Mutational analysis of a nanobody designed against ApaG

The target is protein ApaG from Gammaproteobacteria, with the sequence: MDSADKVFVHVMPHYMAEESNADKNRYVFSYTVSITNETEQPVQLMSRHWIITNGETLATQEVRGDGVVGQQPIIQPGDSYTYTSGTVMEAPVGTMHGRYTMLDQDGEFFDVSIPVFTLAVTNSVH

The starting nanobody, numbered sequentially along the chain like the target, is: QVQLVESGGGLVQAEGSLRLSCLVSGDAFSLFDNGWYRQAPGKQREFVARIGYDGSIVYADSVRGRFTISKDNSKKTLYLQMGSLQPEDTAVYYCRLDMDQDYWGQGTQVTVSS

All structures and binding effects reported here come from computation, and none has been measured.

The first mutant, p.Asp100His, alters CDR3 of the starting design, which is the initial baseline. Binder Asp100 packs against target Ile52 and Thr87, hydrogen bonds to Thr87, and uses its backbone to bond with target Arg48 and Gly86. The result is a large predicted loss. No reliable binding pose emerges, possibly because a bulky ring fits poorly where the backbone lies so close to the target.

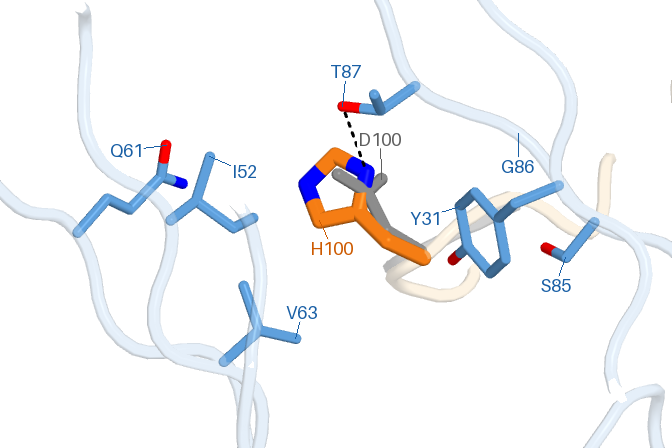
The p.Asp100His site near target Ile52, Gly86 and Thr87, with the old side chain in gray, the new one in orange and target residues in blue. In every panel, a dashed line is a polar contact in that particular model; a bond that most other predictions lack is treated as absent in the text.

In CDR1, p.Phe32Ser replaces a ring that rests on target Val28, Ser30, Ser85 and Gly86. This mutant is predicted to bind more weakly, and its placement is uncertain. A small hydroxyl side chain probably cannot cover the same stretch of surface.

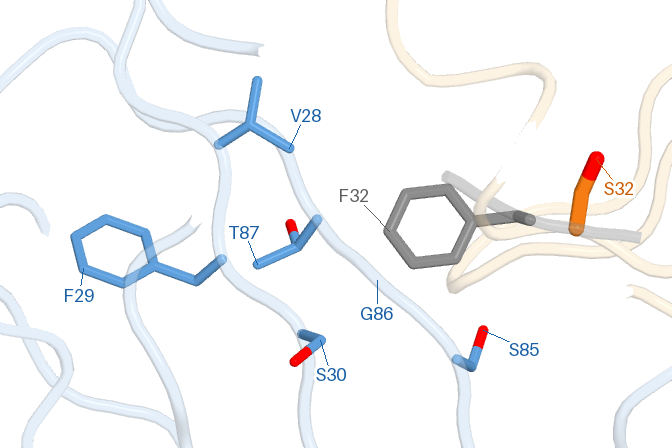
The p.Phe32Ser site with target Val28, Ser30, Ser85 and Gly86.

The mutant p.Asp98Ile/p.Gln101Met/p.Asp102Pro changes CDR3 residues that, respectively, touch target Val69, touch target Val63 and form a salt bridge with target Arg48. Predicted binding falls sharply, and the complex cannot be modelled with confidence. Proline removes the charge pairing and restricts the backbone, but its effect cannot be separated from those of the other mutations.

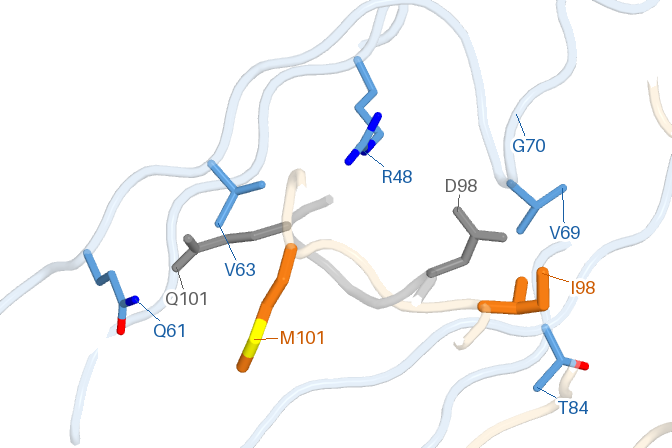
The p.Gln101Met and p.Asp98Ile sites with target Arg48, Val63 and Val69.

Binder Met99, changed in p.Met99Thr, lies against target Gly86 and Thr87 while its backbone bonds to target Ser85. The mutation brings a large predicted loss and leaves no dependable pose. Threonine is short and branches next to the backbone, so it may be unable to lie along the target strand as flexible methionine does.

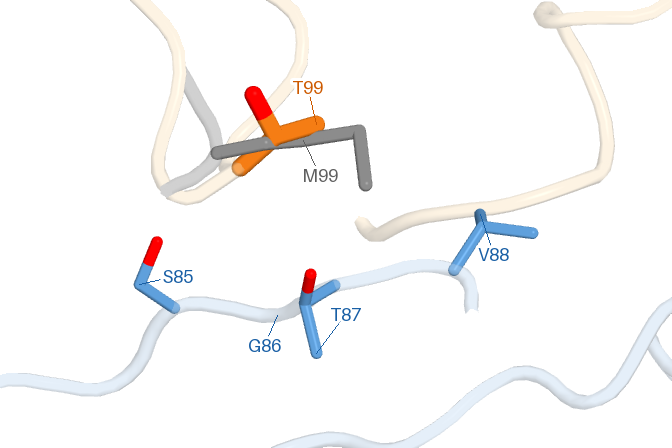
The p.Met99Thr site beside target Ser85 to Val88.

The mutation p.Leu31Gly removes a CDR1 side chain that contacts target Met16, Glu19 and Val28. The mutant is predicted to bind more tightly and becomes the baseline. Gly31 only grazes Met16 and Glu19, but binder Tyr37 now bonds to the backbone of target Val69 and touches Gly70, and binder Asp27 packs against target Arg26. Binder Tyr53 loses contact with target Thr84, as does binder Met99 with target Gly86. Removing the leucine may let the nanobody settle differently, with benefits away from the mutation.

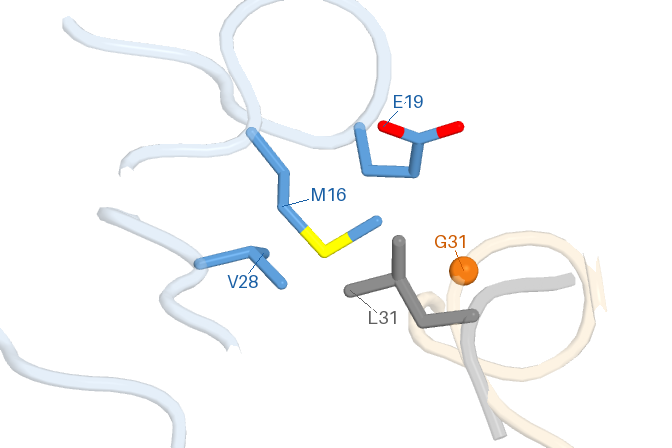
The p.Leu31Gly site with target Met16, Glu19 and Val28.

On this background, p.Asp98Trp/p.Asp100Glu/p.Gln101Thr alters the residues facing target Val69, the Ser85 to Thr87 strand and Arg48, and Val63, respectively. Predicted binding is essentially unchanged, and the baseline stays. Trp98 covers target Val69 and Gly70, Glu100 keeps the bond to Thr87 and touches Ile52, and Thr101 still meets Val63. Binder Ala28, Phe32 and Met99 gain packing, while the recently acquired contacts of binder Tyr37 and Asp27 disappear. These changes may roughly cancel.

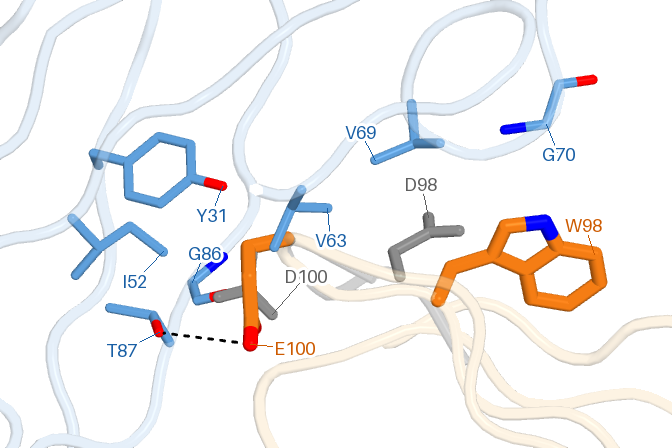
The p.Asp100Glu and p.Asp98Trp sites with target Ile52, Val69, Gly70 and Thr87.

The single mutation p.Asp100Val removes the carboxylate from a residue that bonds to target Thr87 and makes backbone bonds with target Arg48, Ser85 and Gly86. A predicted loss follows. Val100 keeps the backbone bonds and reaches the hydrophobic target residues Trp50, Ile52 and Val63, but the Thr87 bond is gone. Binder Tyr37 also leaves target Val69 and Gly70, and binder Tyr53 leaves target Met16. In this background, the added packing apparently does not repay those losses.

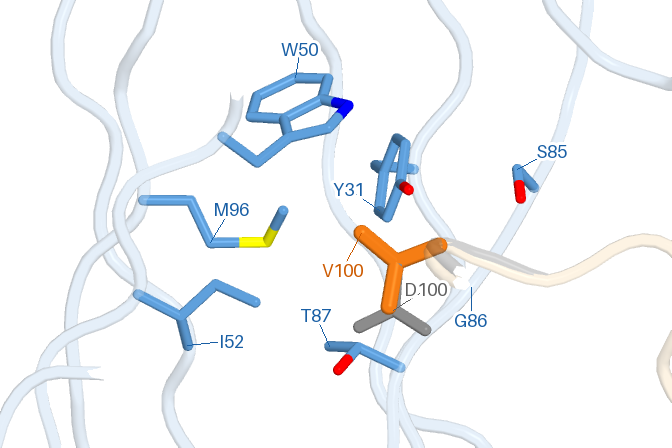
The p.Asp100Val site with target Trp50, Ile52 and Thr87.

In p.Asp98Phe/p.Asp100Lys/p.Asp102Glu, the residues replaced are the aspartates that meet target Val69, bond to target Thr87 and pair with target Arg48. The mutant is predicted to bind far more weakly, with no credible pose. Lysine brings a long, positive side chain close to Arg48 and a hydrophobic patch, which may be unfavorable, although any of the three mutations could contribute.

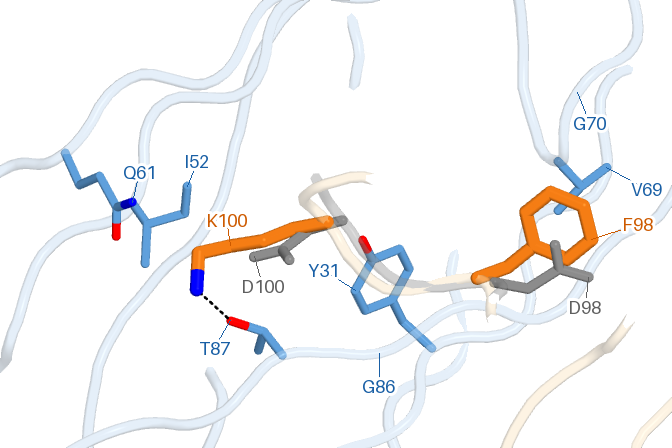
The p.Asp100Lys and p.Asp98Phe sites with target Ile52, Val69, Gly70 and Thr87.

With p.Asp100Leu, the aspartate bonded to target Thr87 gives way to a larger hydrophobic residue. The predicted loss is large. Leu100 nevertheless keeps the backbone bonds and packs against target Trp50, Ile52, Val63, Thr87 and Met96, and binder Tyr53 regains target Thr84. Apart from the missing Thr87 bond, the contacts offer little explanation for so large a drop.

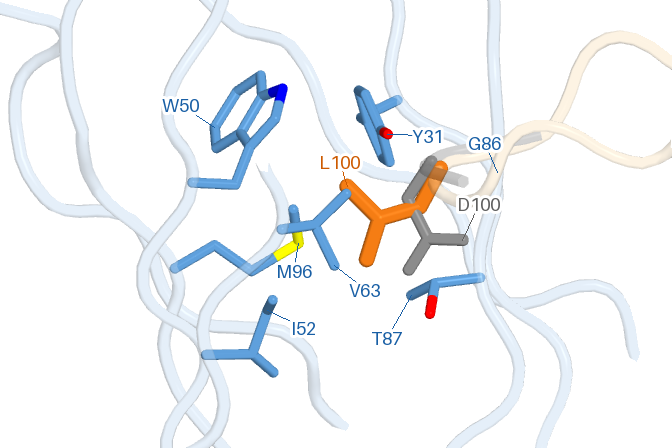
The p.Asp100Leu site with target Trp50, Ile52, Val63 and Met96.

The mutation p.Asp100Glu, now made alone, lengthens the same Thr87-bonded side chain by one methylene group while keeping its charge. Modelled binding weakens greatly, and no pose is well supported. The same glutamate was tolerated alongside Trp98 and Thr101, which suggests that the fit at position 100 depends on the surrounding loop.

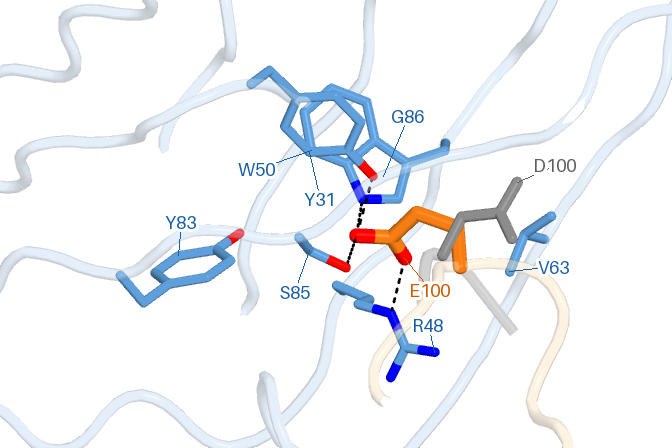
The p.Asp100Glu site with target Arg48, Trp50, Val63 and Gly86.

The mutant p.Gly31Val/p.Asp33Pro/p.Asp100Val spans CDR1 and CDR3. In the baseline, Gly31 skims target Met16 and Glu19, Asp33 has no persistent target contact, and Asp100 bonds to target Thr87. The combination gives a predicted gain and is carried forward as the baseline. Val31 packs against Glu19, Pro33 makes no steady contact, and Val100 sits against target Trp50, Ile52, Val63 and Thr87 with backbone bonds to Arg48 and Gly86. Binder Ser30 gains contact with target Glu19, binder Tyr53 meets target Ser30, and binder Arg50 bonds to target Gln71, while binder Phe32 and Asp27 lose packing. Because Val100 alone was unfavorable, the CDR1 mutations probably supply the benefit or allow the valine to fit, perhaps by reshaping that loop. Their separate roles are unresolved.

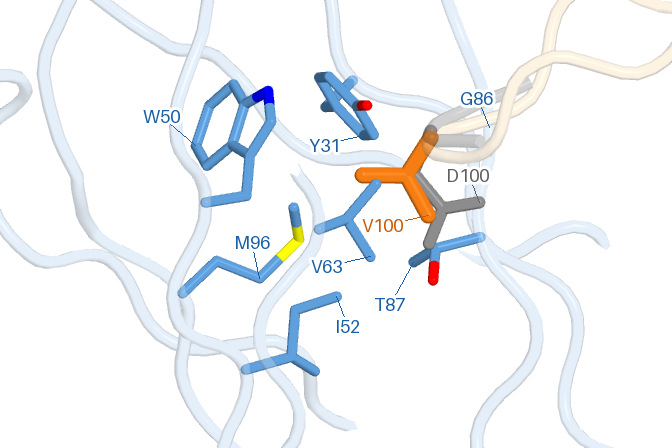
The p.Asp100Val site with target Trp50, Ile52, Val63 and Thr87.

Next, p.Phe29Gln/p.Val31Thr/p.Asp102Ser replaces residues that rest on target Val88, rest on target Glu19 and pair with target Arg48. This mutant is predicted to bind much more weakly. Gln29 makes only marginal contact, Thr31 makes none that persists, and Ser102 offers Arg48 a hydrogen bond in place of the salt bridge. Binder Asn73 and Asp98 find new bonds, but Asp98 loses its backbone bond to target Gly86 and binder Arg50 its bond to target Val69. Reduced nonpolar packing and the lost charge pair are both plausible causes.

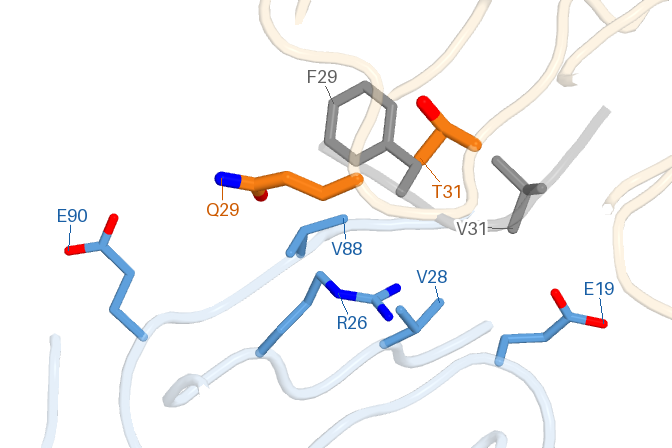
The p.Phe29Gln and p.Val31Thr sites with target Glu19, Arg26 and Val88.

In p.Ala28Ile/p.Arg50Asn/p.Tyr53Asp, the outgoing Ala28 lies at the edge of target Arg26, while in CDR2 Arg50 bonds to target Val69 and Gln71 and Tyr53 covers target Met16, Ser30, Thr84 and Ser85. The outcome is a large predicted loss. The nanobody shifts, with Ile28 meeting target Val28, Asn50 losing steady contact and Asp53 just brushing Thr84. Binder Asp27 forms a salt bridge with target Arg26, but this apparently cannot make up for shortening both CDR2 side chains.

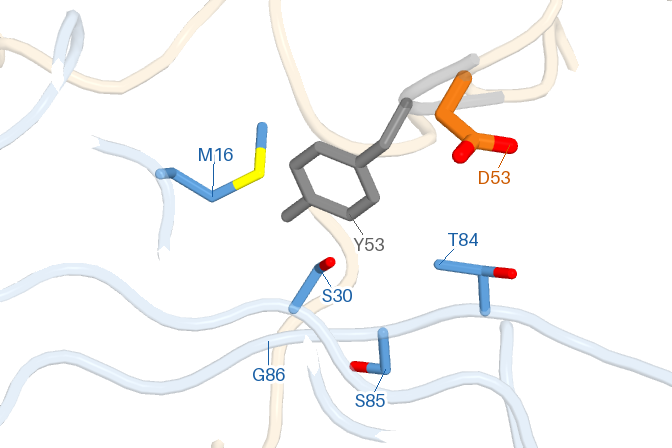
The p.Tyr53Asp site with target Met16, Ser30, Thr84 and Ser85.

The mutant p.Ala28Glu/p.Arg96Lys/p.Asp102Glu again changes the alanine near target Arg26. It also replaces binder Arg96, which lies on target Val69 and Gly70 close to the like charge of Arg48, and binder Asp102, which pairs with Arg48. Predicted binding drops steeply. In a shifted pose, Glu28 forms a salt bridge with Arg26, but Lys96 has no lasting contact, Glu102 scarcely reaches Arg48, and binder Tyr37 leaves Val69 and Gly70. Side-chain shape and length appear to matter here, since both CDR3 mutations preserve charge.

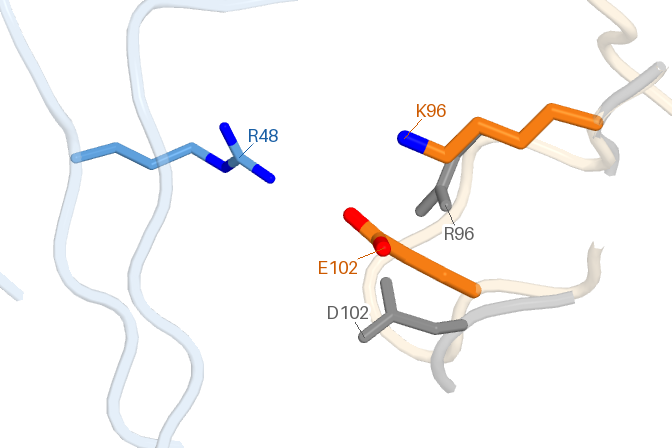
The p.Asp102Glu and p.Arg96Lys sites with target Arg48, with the old binder laid onto the new pose.

The residues changed in p.Asp27Thr/p.Arg50Lys/p.Asp98Phe all form hydrogen bonds: Asp27 through its backbone to target Arg26, Arg50 to target Val69 and Gln71, and Asp98 through its backbone to target Gly86. A large predicted loss results. The pose moves, placing Thr27 on target Val88 and Phe98 on Val69 and Gly70, while Lys50 and binder Tyr37 lose their hold on that target loop. Lysine may be unable to reproduce the bonding of arginine's broad guanidinium group, though this mutation is not tested alone.

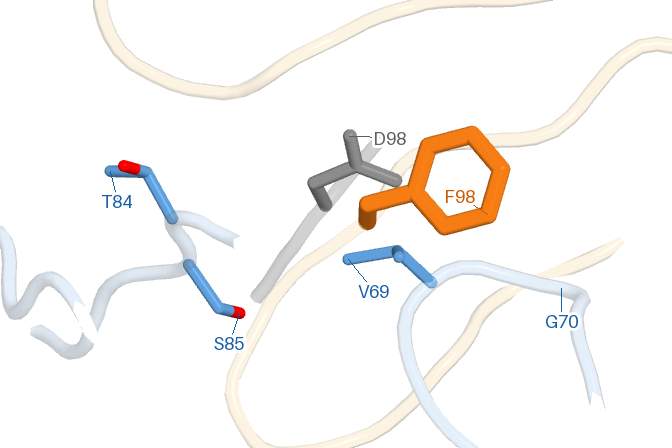
The p.Asp98Phe site with target Val69, Gly70, Thr84 and Ser85.

The mutant p.Tyr53Ala/p.Val100Trp/p.Gln101His removes the ring covering target Met16, Ser30, Thr84 and Ser85, enlarges the residue facing target Trp50 and Ile52, and alters the one touching target Val63. It is predicted to bind far more weakly and cannot be placed reliably. Crowding by tryptophan and the loss of tyrosine packing could each be responsible.

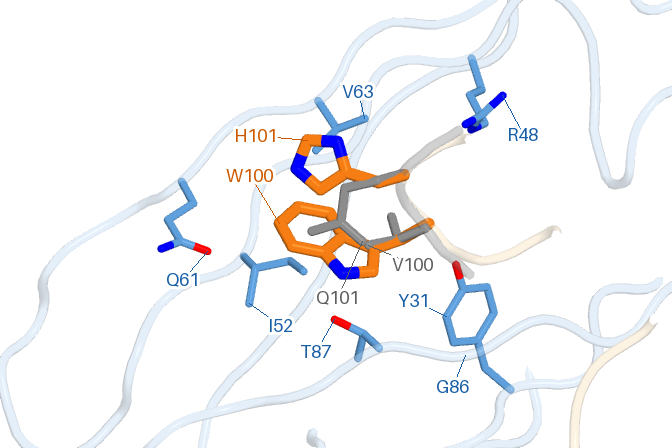
The p.Val100Trp and p.Gln101His sites with target Arg48, Ile52, Val63 and Thr87.

The mutation p.Phe29Tyr adds a hydroxyl to the CDR1 ring that rests on target Val88. The effect is a predicted loss. Tyr29 still contacts Val88, but binder Asp98 loses its backbone bond to target Gly86. The hydroxyl may disturb the seating of the nanobody, although the local contacts do not show how.

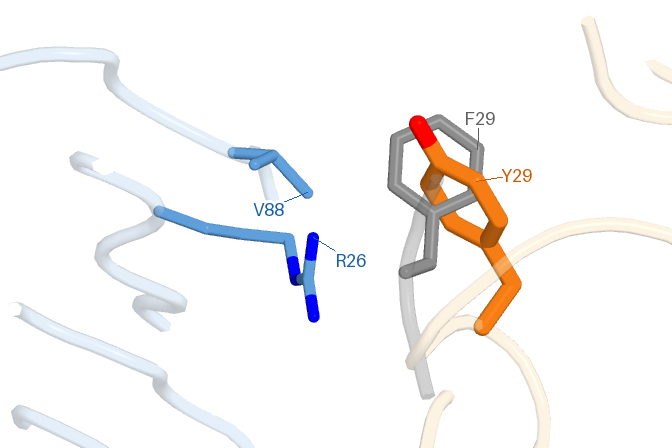
The p.Phe29Tyr site with target Arg26 and Val88.

The best design overall carries p.Leu31Val/p.Asp33Pro/p.Asp100Val relative to the start. It shows a large predicted gain over the starting nanobody, and its interface is modelled with confidence. Its sequence is: QVQLVESGGGLVQAEGSLRLSCLVSGDAFSVFPNGWYRQAPGKQREFVARIGYDGSIVYADSVRGRFTISKDNSKKTLYLQMGSLQPEDTAVYYCRLDMVQDYWGQGTQVTVSS

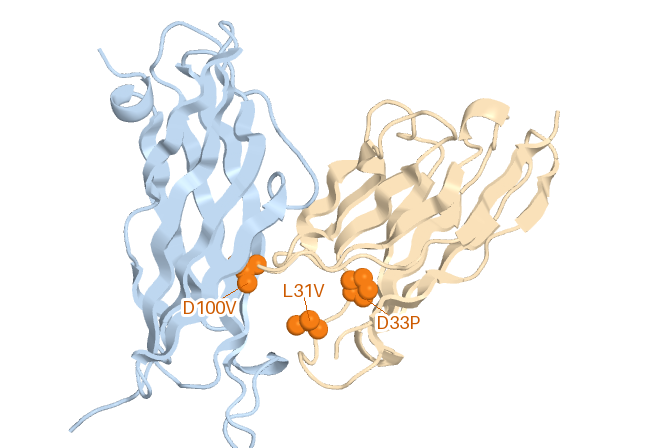
The final complex, with the target in pale blue, the binder in pale orange and the side chains that differ from the start as orange spheres.

The predictions favor a binder whose CDR3 backbone, at positions 98 to 100, bonds with target Ser85, Gly86 and Arg48. Methionine suits position 99, and aspartate at 102 supplies the salt bridge to Arg48. Position 100 favors a compact side chain: valine against target Trp50, Ile52 and Val63 when accompanied by Val31 and Pro33, and otherwise aspartate. Larger residues there give predicted losses, except for glutamate in one combination.

Around this core, the predictions favor binder Tyr37, Arg50 and Arg96 against the target loop from Val69 to Gln71, and binder Tyr53 over target Met16, Ser30, Thr84 and Ser85, although the evidence for these comes from contacts and combined mutations. In CDR1 they favor phenylalanine at 29 against target Val88, a residue smaller than leucine at 31 near target Glu19, and, in the starting background at least, phenylalanine at 32. They argue against polar replacements for these rings, against assuming that lysine can stand in for arginine or glutamate for aspartate, and against adding hydrophobic bulk or a salt bridge to target Arg26 at the expense of the existing hydrogen bonds.